Scientist: The target is flagellar FliJ protein from an Opitutae bacterium.

Target sequence: MRAFHFRLQTLLNLREMAREEALSTYASAIRQRELNEEKLADCNNTLDELRKAVATRRTNRFTGAEQANFQQAVNLAKERLLLQRNKVNRAKQVEENTRMSYVKADGDEKSLINLKARREEDHFHFELKKEERELEDVIGARYTLKPTT

Starting binder: SQLKDRAIRRLKEHLPKVEDEKEQLLIKLVIELIADDDHEDFLIAYGDLRTKYPEAGELIRDYAEMVS

Computed backbone of the complex, before any changes:
């Protein structure tokens, strides 16, 4: 029985590497989205602490200059919060794009794995039938060369 | 036919000098595409080469220039 050889083994190896690279890129995108969400939580905490400070200061009277300074600080914290939300949204989009790329690469590898399995099965059946035919030929030759007396 | 055999020989001589596994596989695939008569397998492999691995196209071009 001859050993099975898969003609597309080199391509299968390349598709396996492509899937591994896509998985790594997807994992990195998940970590980046998580980091950006942590930064967003920090932005929210900063704004909350600033609002508490403003509320405390109001009980002790404000000058006009003090009110303007506090309002500017709140507006800057709000601006940073909005910018960080945009970063989170972009990171989520990157994560989704890399997930889709991974799913594609995984499917590409599986398609070729399935082809290999089918060709391996066909090869095995072909070799079995070849051996059966060779055995039948040997039996037939013994039968024709040894007539009964 | 002689240009094809020369290109394959040059690629095979280069292959042991390459350290990167991905580049090794790409060179090996290019050799198989140049040598392979199986139309169905050629189309499958060529599809990946053209869309996913443009650097392999550059390798073919570089070796074609050497044999011209």
């Amino acid at each position: 029985m001859r050993a099975f050889h898969f003609r597309l083994q080199t391509l299968l190896n390349l598709r396996e590497m492509a899937r591994e690279e896509a998985l790594s890129t997807y994992a990195s995108a998940i970590r980046q989205r998580e980091l950006n969400e942590e930064k967003l939580a920090d932005c929210n905490n900063t704004l909350d602490e600033l609002r508490k400070a403003v509320a405390t200061r109001r009980t002790n009277r404000f000058t006009g200059a003090e009110q303007a300074n506090f309002q500017q600080a709140v507006n800057l914290a709000k601006e940073r919060l909005l910018l960080q939300r945009n970063k989170v949204n972009r990171a989520k989009q990157v994560e989704e794009n890399t997930r889709m790329s991974y799913v594609k690469a995984d499917g590409d590898e599986k398609s070729l794995i399935n082809l290999k399995a089918r060709r391996e099965e066909d090869h095995f059946h072909f070799e079995l039938k070849k051996e059966e035919r060779e055995l039948e030929d040997v039996i037939g030759a013994r039968y024709t060369l040894k007539p009964t007396t | 036919s002689q240009l094809k055999d020369r290109a394959i020989r040059r690629l095979k001589e280069h292959l042991p000098k390459v350290e990167d596994e991905k580049e090794q596989l790409l060179i090996k695939l290019v050799i198989e595409l140049i040598a392979d008569d199986d139309h169905e397998d050629f189309l499958i492999a060529y599809g990946d080469l053209r869309t996913k691995y443009p650097e392999a196209g550059e390798l073919i071009r570089d070796y074609a220039e050497m044999v011209s």

No binder here has been made or tested; all structures and outcomes are predictions.

Take the binder replacements K22E+A45V+K52E. K22 rests on target M17, A45 grazes target L8 and L11, and K52 pairs with target D108 near target R15. Better, worse or tie?

Colleague: Far worse, by prediction, with no reliable pose. Reversing two charges may upset the fit, but no single replacement can be blamed.

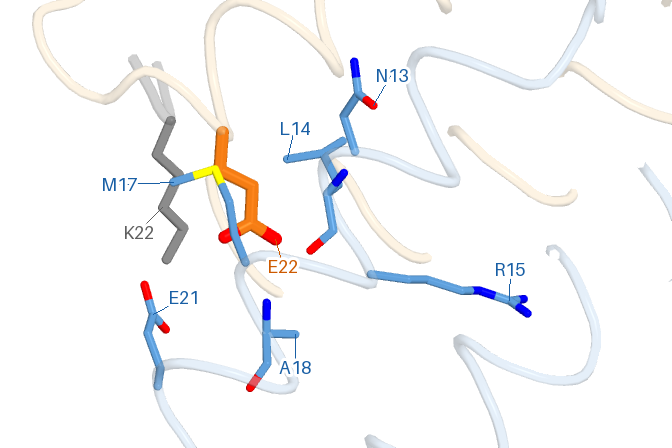
K22E laid onto the earlier pose near target M17 and E21, with the old side chain gray, the new one orange and target residues blue. The close-ups each come from a single predicted structure, whose polar contacts are dashed; some don't hold up in repeat predictions, and the text doesn't count them.

Scientist: L29 contacts target T10, L11 and L14, while D48 touches target L11 and forms a salt bridge with target R15. How does L29I+D48L change binding?

Colleague: It erodes predicted binding. I29 reaches only target T10, and L48 keeps target L11 but cannot pair with R15. Those losses probably outweigh gains elsewhere, including a bridge from binder E40 to target R119.

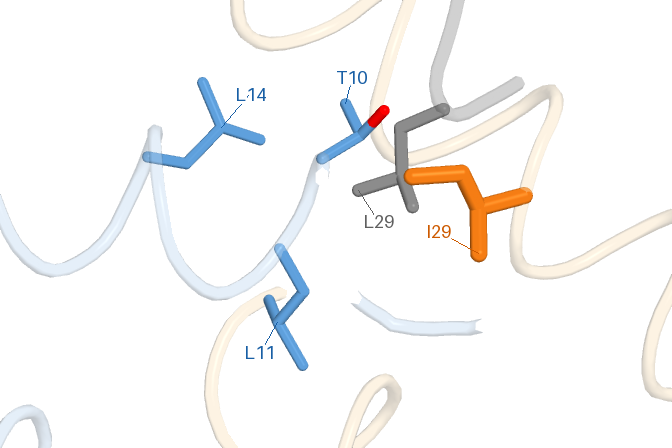
L29I beside target T10, L11 and L14.

Scientist: A45F+D48E+K52V changes the residues facing target L8, L11, R15 and D108. Would it lose grip?

Colleague: Yes, its predicted grip loosens greatly, and no dependable pose emerges. E48 keeps the negative charge, so charge there seems insufficient on its own.

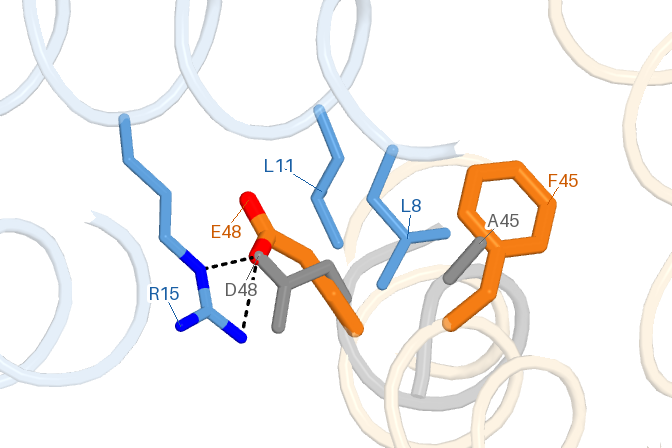
D48E and A45F with target L8, L11 and R15.

Scientist: L25 lies against target T10, N13 and L14, D38 bridges to target R7, and A45 skims target L8 and L11. Would L25I+D38Q+A45W disrupt binding?

Colleague: Yes, modelled binding weakens. W45 contacts target L11, but I25 only brushes target T10, and neutral Q38 touches target R7 without a salt bridge. The lost packing and charge pairing may both matter.

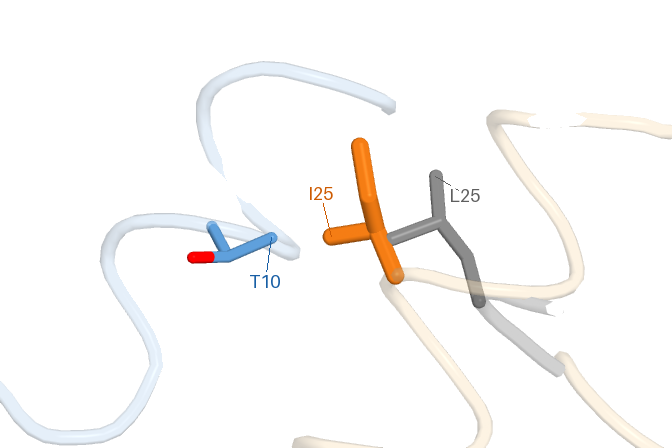
L25I near target T10, with the old binder laid onto the new pose.

Scientist: K22 touches target M17, D38 pairs with target R7, and D41 meets target L8 and bridges to target R119. Is K22R+D38A+D41N an improvement or a regression?

Colleague: A large predicted regression, without a credible pose. Removing two acids that face arginines is a plausible cause.

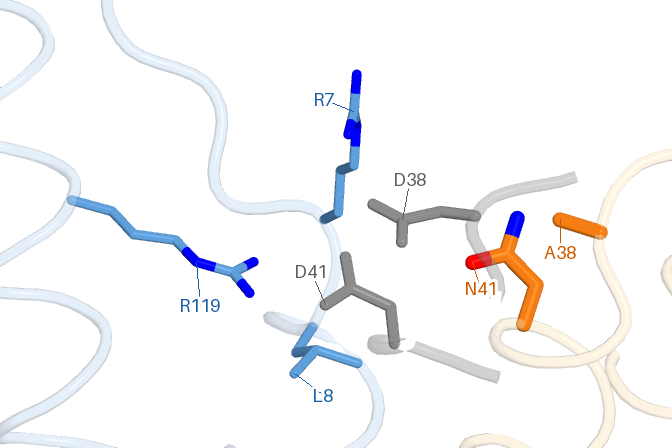
D41N and D38A laid onto the earlier pose near target R7, L8 and R119.

Scientist: E32 hydrogen-bonds to target T10, D38 bridges to target R7, and E40 has no steady contact. What is the impact of E32L+D38S+E40Q?

Colleague: Strongly negative, the prediction suggests, and the pose is uncertain. Losing three acids may leave the binder poorly matched to this arginine-rich surface.

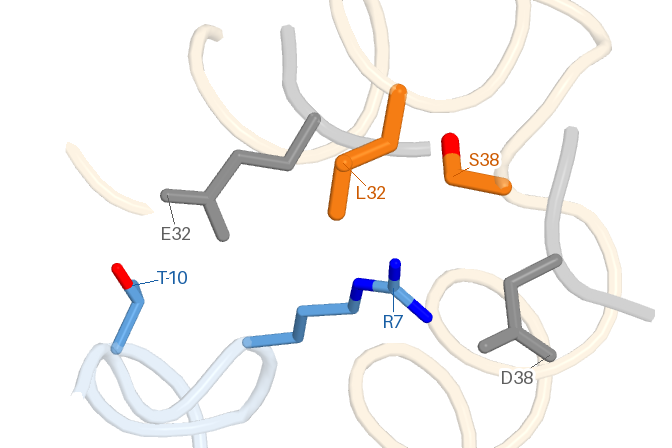
E32L and D38S laid onto the earlier pose near target R7 and T10.

Scientist: A45 lightly touches target L8 and L11, and D48 meets target L11 and R15. Is A45V+D48K better, worse or a tie?

Colleague: Worse, as computed. V45 adds no packing, and K48 keeps target L11 but loses the bridge. The pose shifts, loosening contacts made by binder L25 and L29. Lysine is probably a poor partner for target R15.

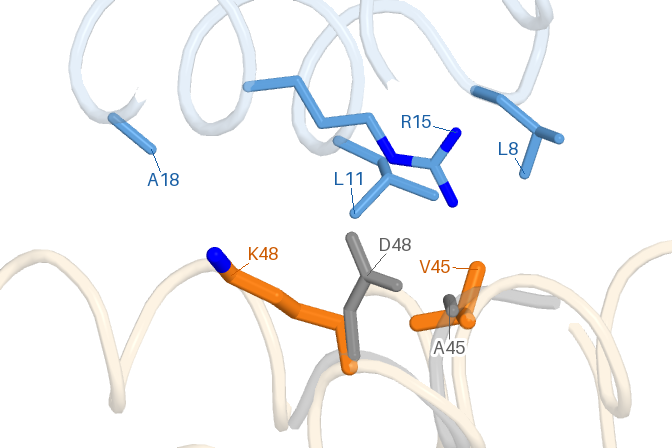
D48K and A45V with target L8, L11 and R15.

Scientist: L3 and D62 make no steady contact, while E32 bonds to target T10. What does L3E+E32K+D62P do to binding?

Colleague: It sharply erodes predicted binding, leaving no trustworthy pose. The charge reversal at 32 could be responsible, as could effects on the binder's fold.

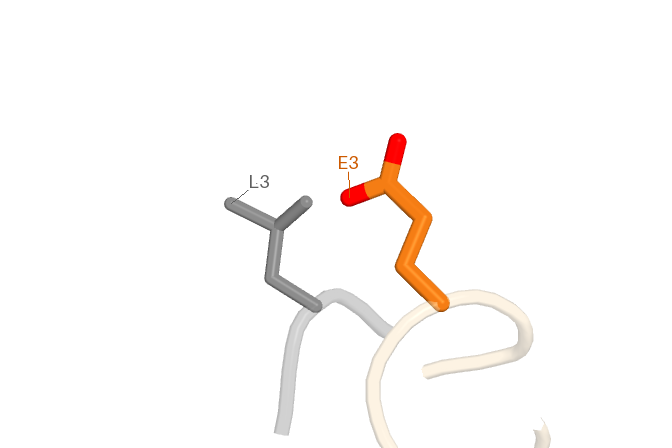
L3E laid onto the earlier pose, with no target residue close enough to draw.

Scientist: K28 rests on target T10, A45 grazes target L8 and L11, and D48 pairs with target R15. Would K28R+A45P+D48E lose grip?

Colleague: Yes, the expected grip is far looser, with no convincing pose. Proline may distort the third helix, which carries several contacts.

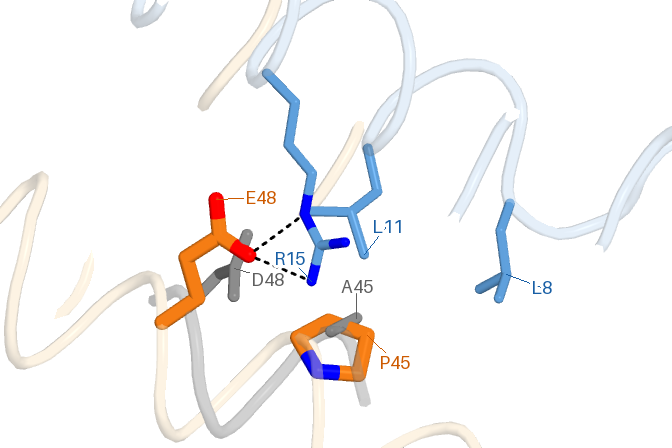
D48E and A45P with target L8, L11 and R15.

Scientist: Q2, L49 and D62 all lack steady target contacts. Would Q2P+L49Y+D62P disrupt binding?

Colleague: Yes, severely, according to the prediction, and no pose is reliable. Direct contacts don't explain this; the binder's own structure may suffer.

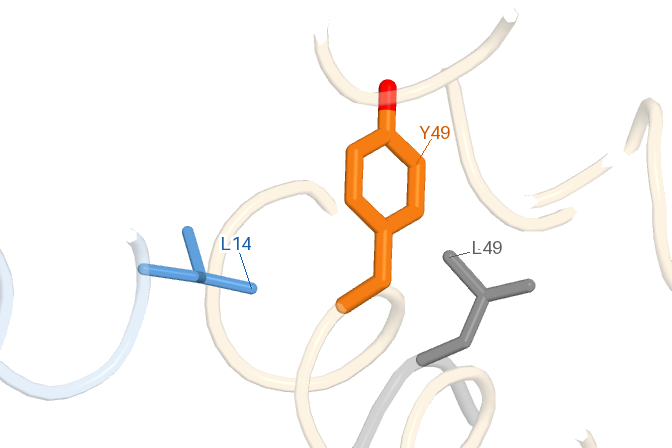
L49Y near target L14.

Scientist: K22 touches target M17, L26 target L14, and D48 target L11 and R15. Is K22V+L26F+D48L an improvement or a regression?

Colleague: A steep predicted regression, with the pose unresolved. Leucine again removes the acid facing target R15, though the other replacements may contribute.

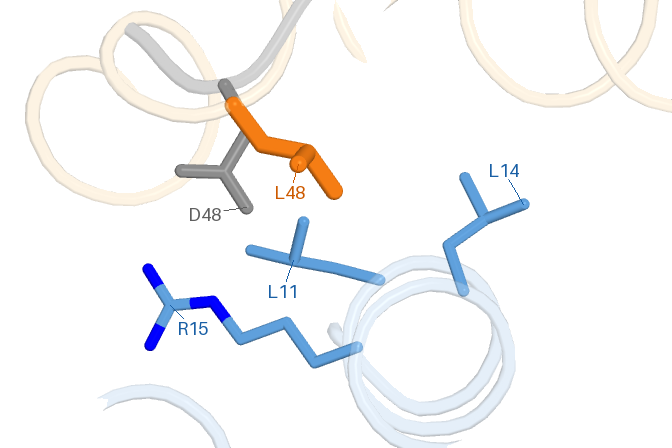
D48L with target L11, L14 and R15.

Scientist: L26 sits against target L14, while D41 and D48 bridge to target R119 and R15. How would you describe the impact of L26F+D41A+D48W?

Colleague: Negative, most likely, in the model. The pose shifts: F26 meets target L11, A41 keeps target L8, and W48 covers target L11, L14 and R15. Binder D38 takes over target R119, but the added bulk apparently cannot offset the lost bridges and the packing lost at binder K22 and L25.

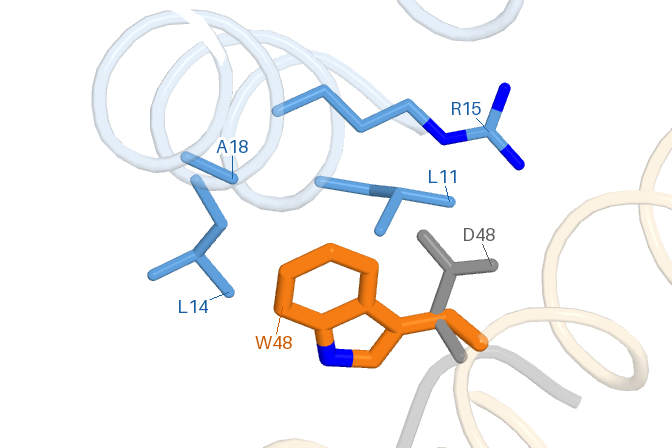
D48W with target L11, L14, R15 and A18.

Scientist: K22 contacts target M17, and D41 contacts target L8 and pairs with target R119. Is K22R+D41R better, worse or a tie?

Colleague: Better, by prediction, so it becomes the baseline. R22 lies across target L14 and M17 and bridges to target E21. R41 touches target R7 and L8 but sits near the like charge of target R119, which binder E40 now pairs with. Binder L25 and L29 lose some packing. Arginine's reach at 22 may help, though it did not rescue K22R+D38A+D41N.

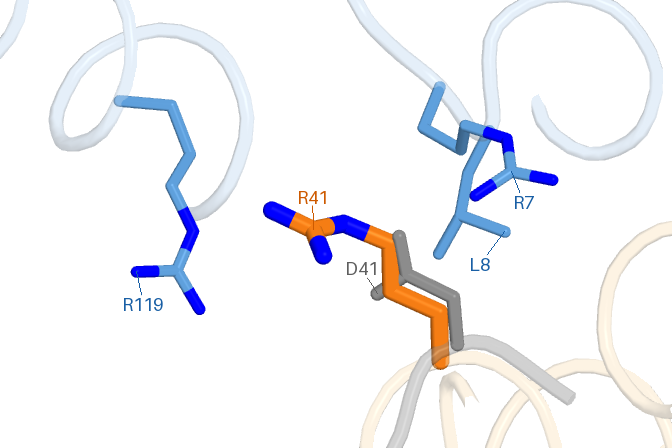
D41R with target R7, L8 and R119.

Scientist: Binder E21 and D62 have no steady contacts, and R41 meets target R7 and L8, close to R119. How does E21P+R41D+D62P change binding?

Colleague: It boosts predicted binding, and all three carry into the baseline alongside R22. D41 keeps target L8 and restores the bridge to target R119, and binder E32 gains a backbone hydrogen bond with target R7. Trading repulsion for attraction plausibly helps, but the prolines, neither in steady contact with the target, could also contribute.

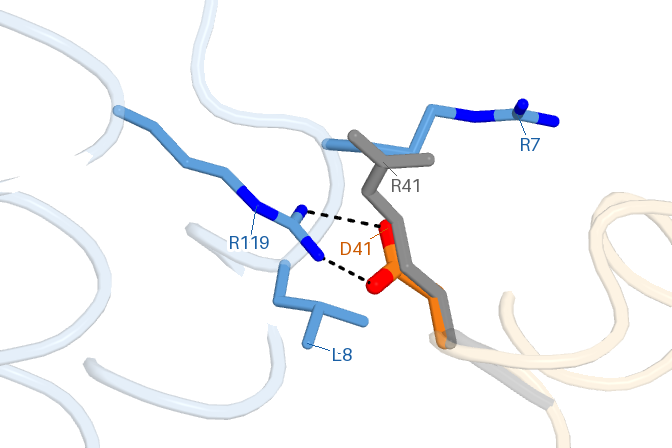
R41D with target R7, L8 and R119.

Scientist: L25 now only brushes target T10 and L14, while D36 rests against target R7 and pairs with it. Would L25M+D36E lose grip?

Colleague: No, its predicted grip stays about the same, and the baseline stands. M25 packs against both residues. E36 keeps the bridge but loses the packing, and binder E32 loses its backbone bond. Gains and losses may cancel.

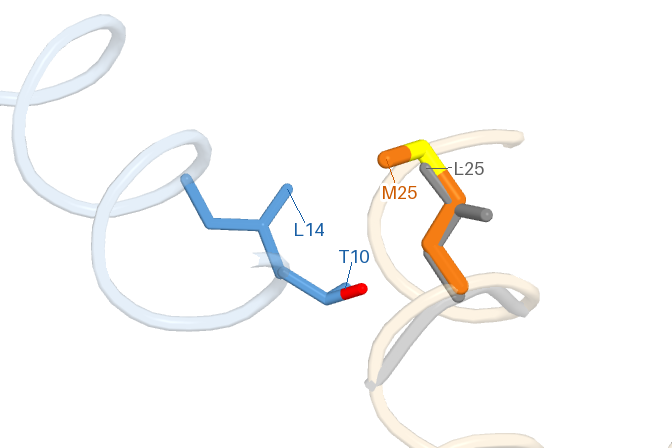
L25M with target T10 and L14.

Scientist: L29 contacts target L11, and K52 now just grazes target A18. Would L29D+K52V disrupt binding?

Colleague: Yes, computed binding drops. D29 hydrogen-bonds to target T10 instead, and V52 makes no steady contact. Binder R22 loses its bridge and E32 its backbone bond. An acid probably suits this hydrophobic patch poorly.

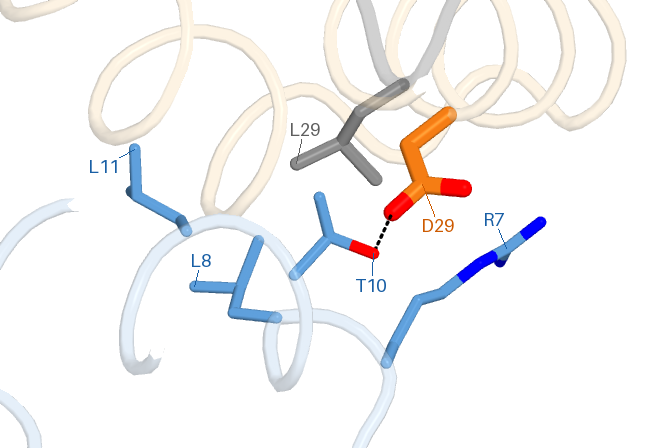
L29D with target R7, L8, T10 and L11.

Scientist: D41 and D48 pair with target R119 and R15, and A45 skims target L11. Is D41N+A45L+D48A an improvement or a regression?

Colleague: A major predicted regression, with no secure pose. Removing both acids is a likely cause, although the larger residue at 45 may also interfere.

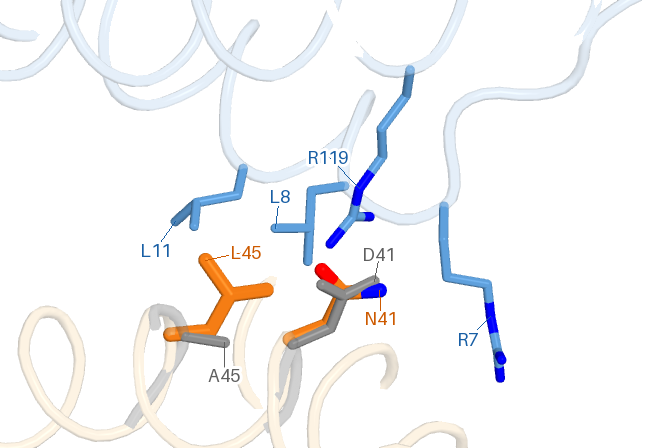
D41N and A45L laid onto the earlier pose near target L8, L11 and R119.

Scientist: Those aspartates also touch target L8 and L11. What is the impact of D41L+D48Q?

Colleague: Strongly negative, as modelled, again without a dependable pose. With A45 unchanged, this points more directly to the two aspartates, though it doesn't separate them.

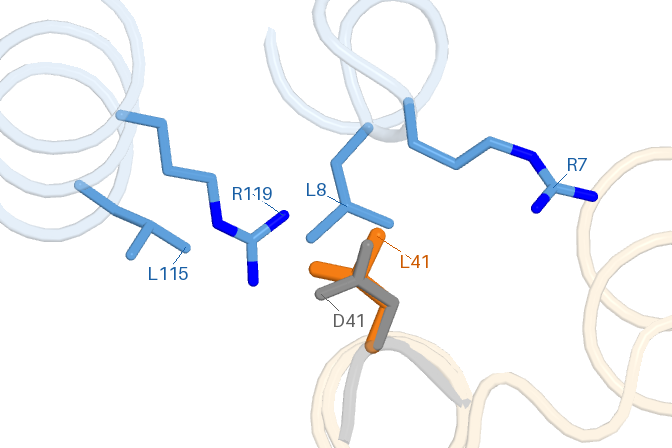
D41L laid onto the earlier pose near target L8, L115 and R119.

Scientist: Which design is best overall?

Colleague: The one carrying E21P+K22R+D62P, with aspartate back at 41. It is predicted to bind far better than the start, with a confidently modelled interface.

Its sequence: SQLKDRAIRRLKEHLPKVEDPREQLLIKLVIELIADDDHEDFLIAYGDLRTKYPEAGELIRPYAEMVS

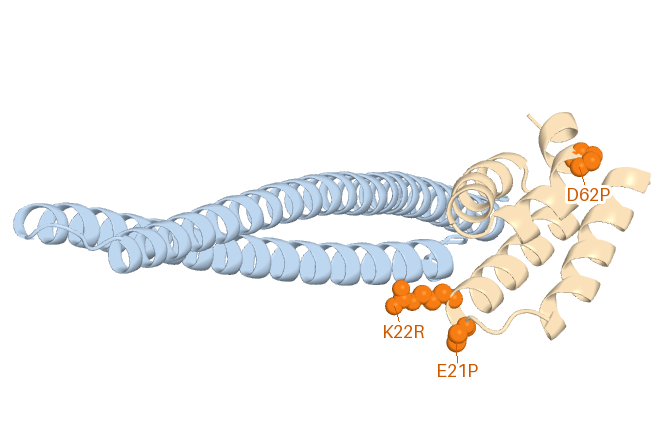
The final complex, with the target pale blue, the binder pale orange and side chains that differ from the start as orange spheres.

Scientist: What does this target want from a binder?

Colleague: The predictions favor hydrophobic packing ringed by charge pairs, supplied mainly by the binder's second and third helices. Binder L26, L29 and I44 cover target L14, L11 and L8, respectively. Arginine at 22 spans target L14 and M17 and reaches target E21.

Acids meet the target's arginines: D36 and D38 pair with R7, E40 and D41 with R119, and D48 with R15. Binder L33 and E32 add packing and a backbone bond at target R7.

The predictions argue against removing those acids, particularly 41 and 48 together, or putting an acid at 29. Every variant replacing A45 or D48 fares worse, even with glutamate at 48. Because replacements always come in groups, these preferences remain inferences.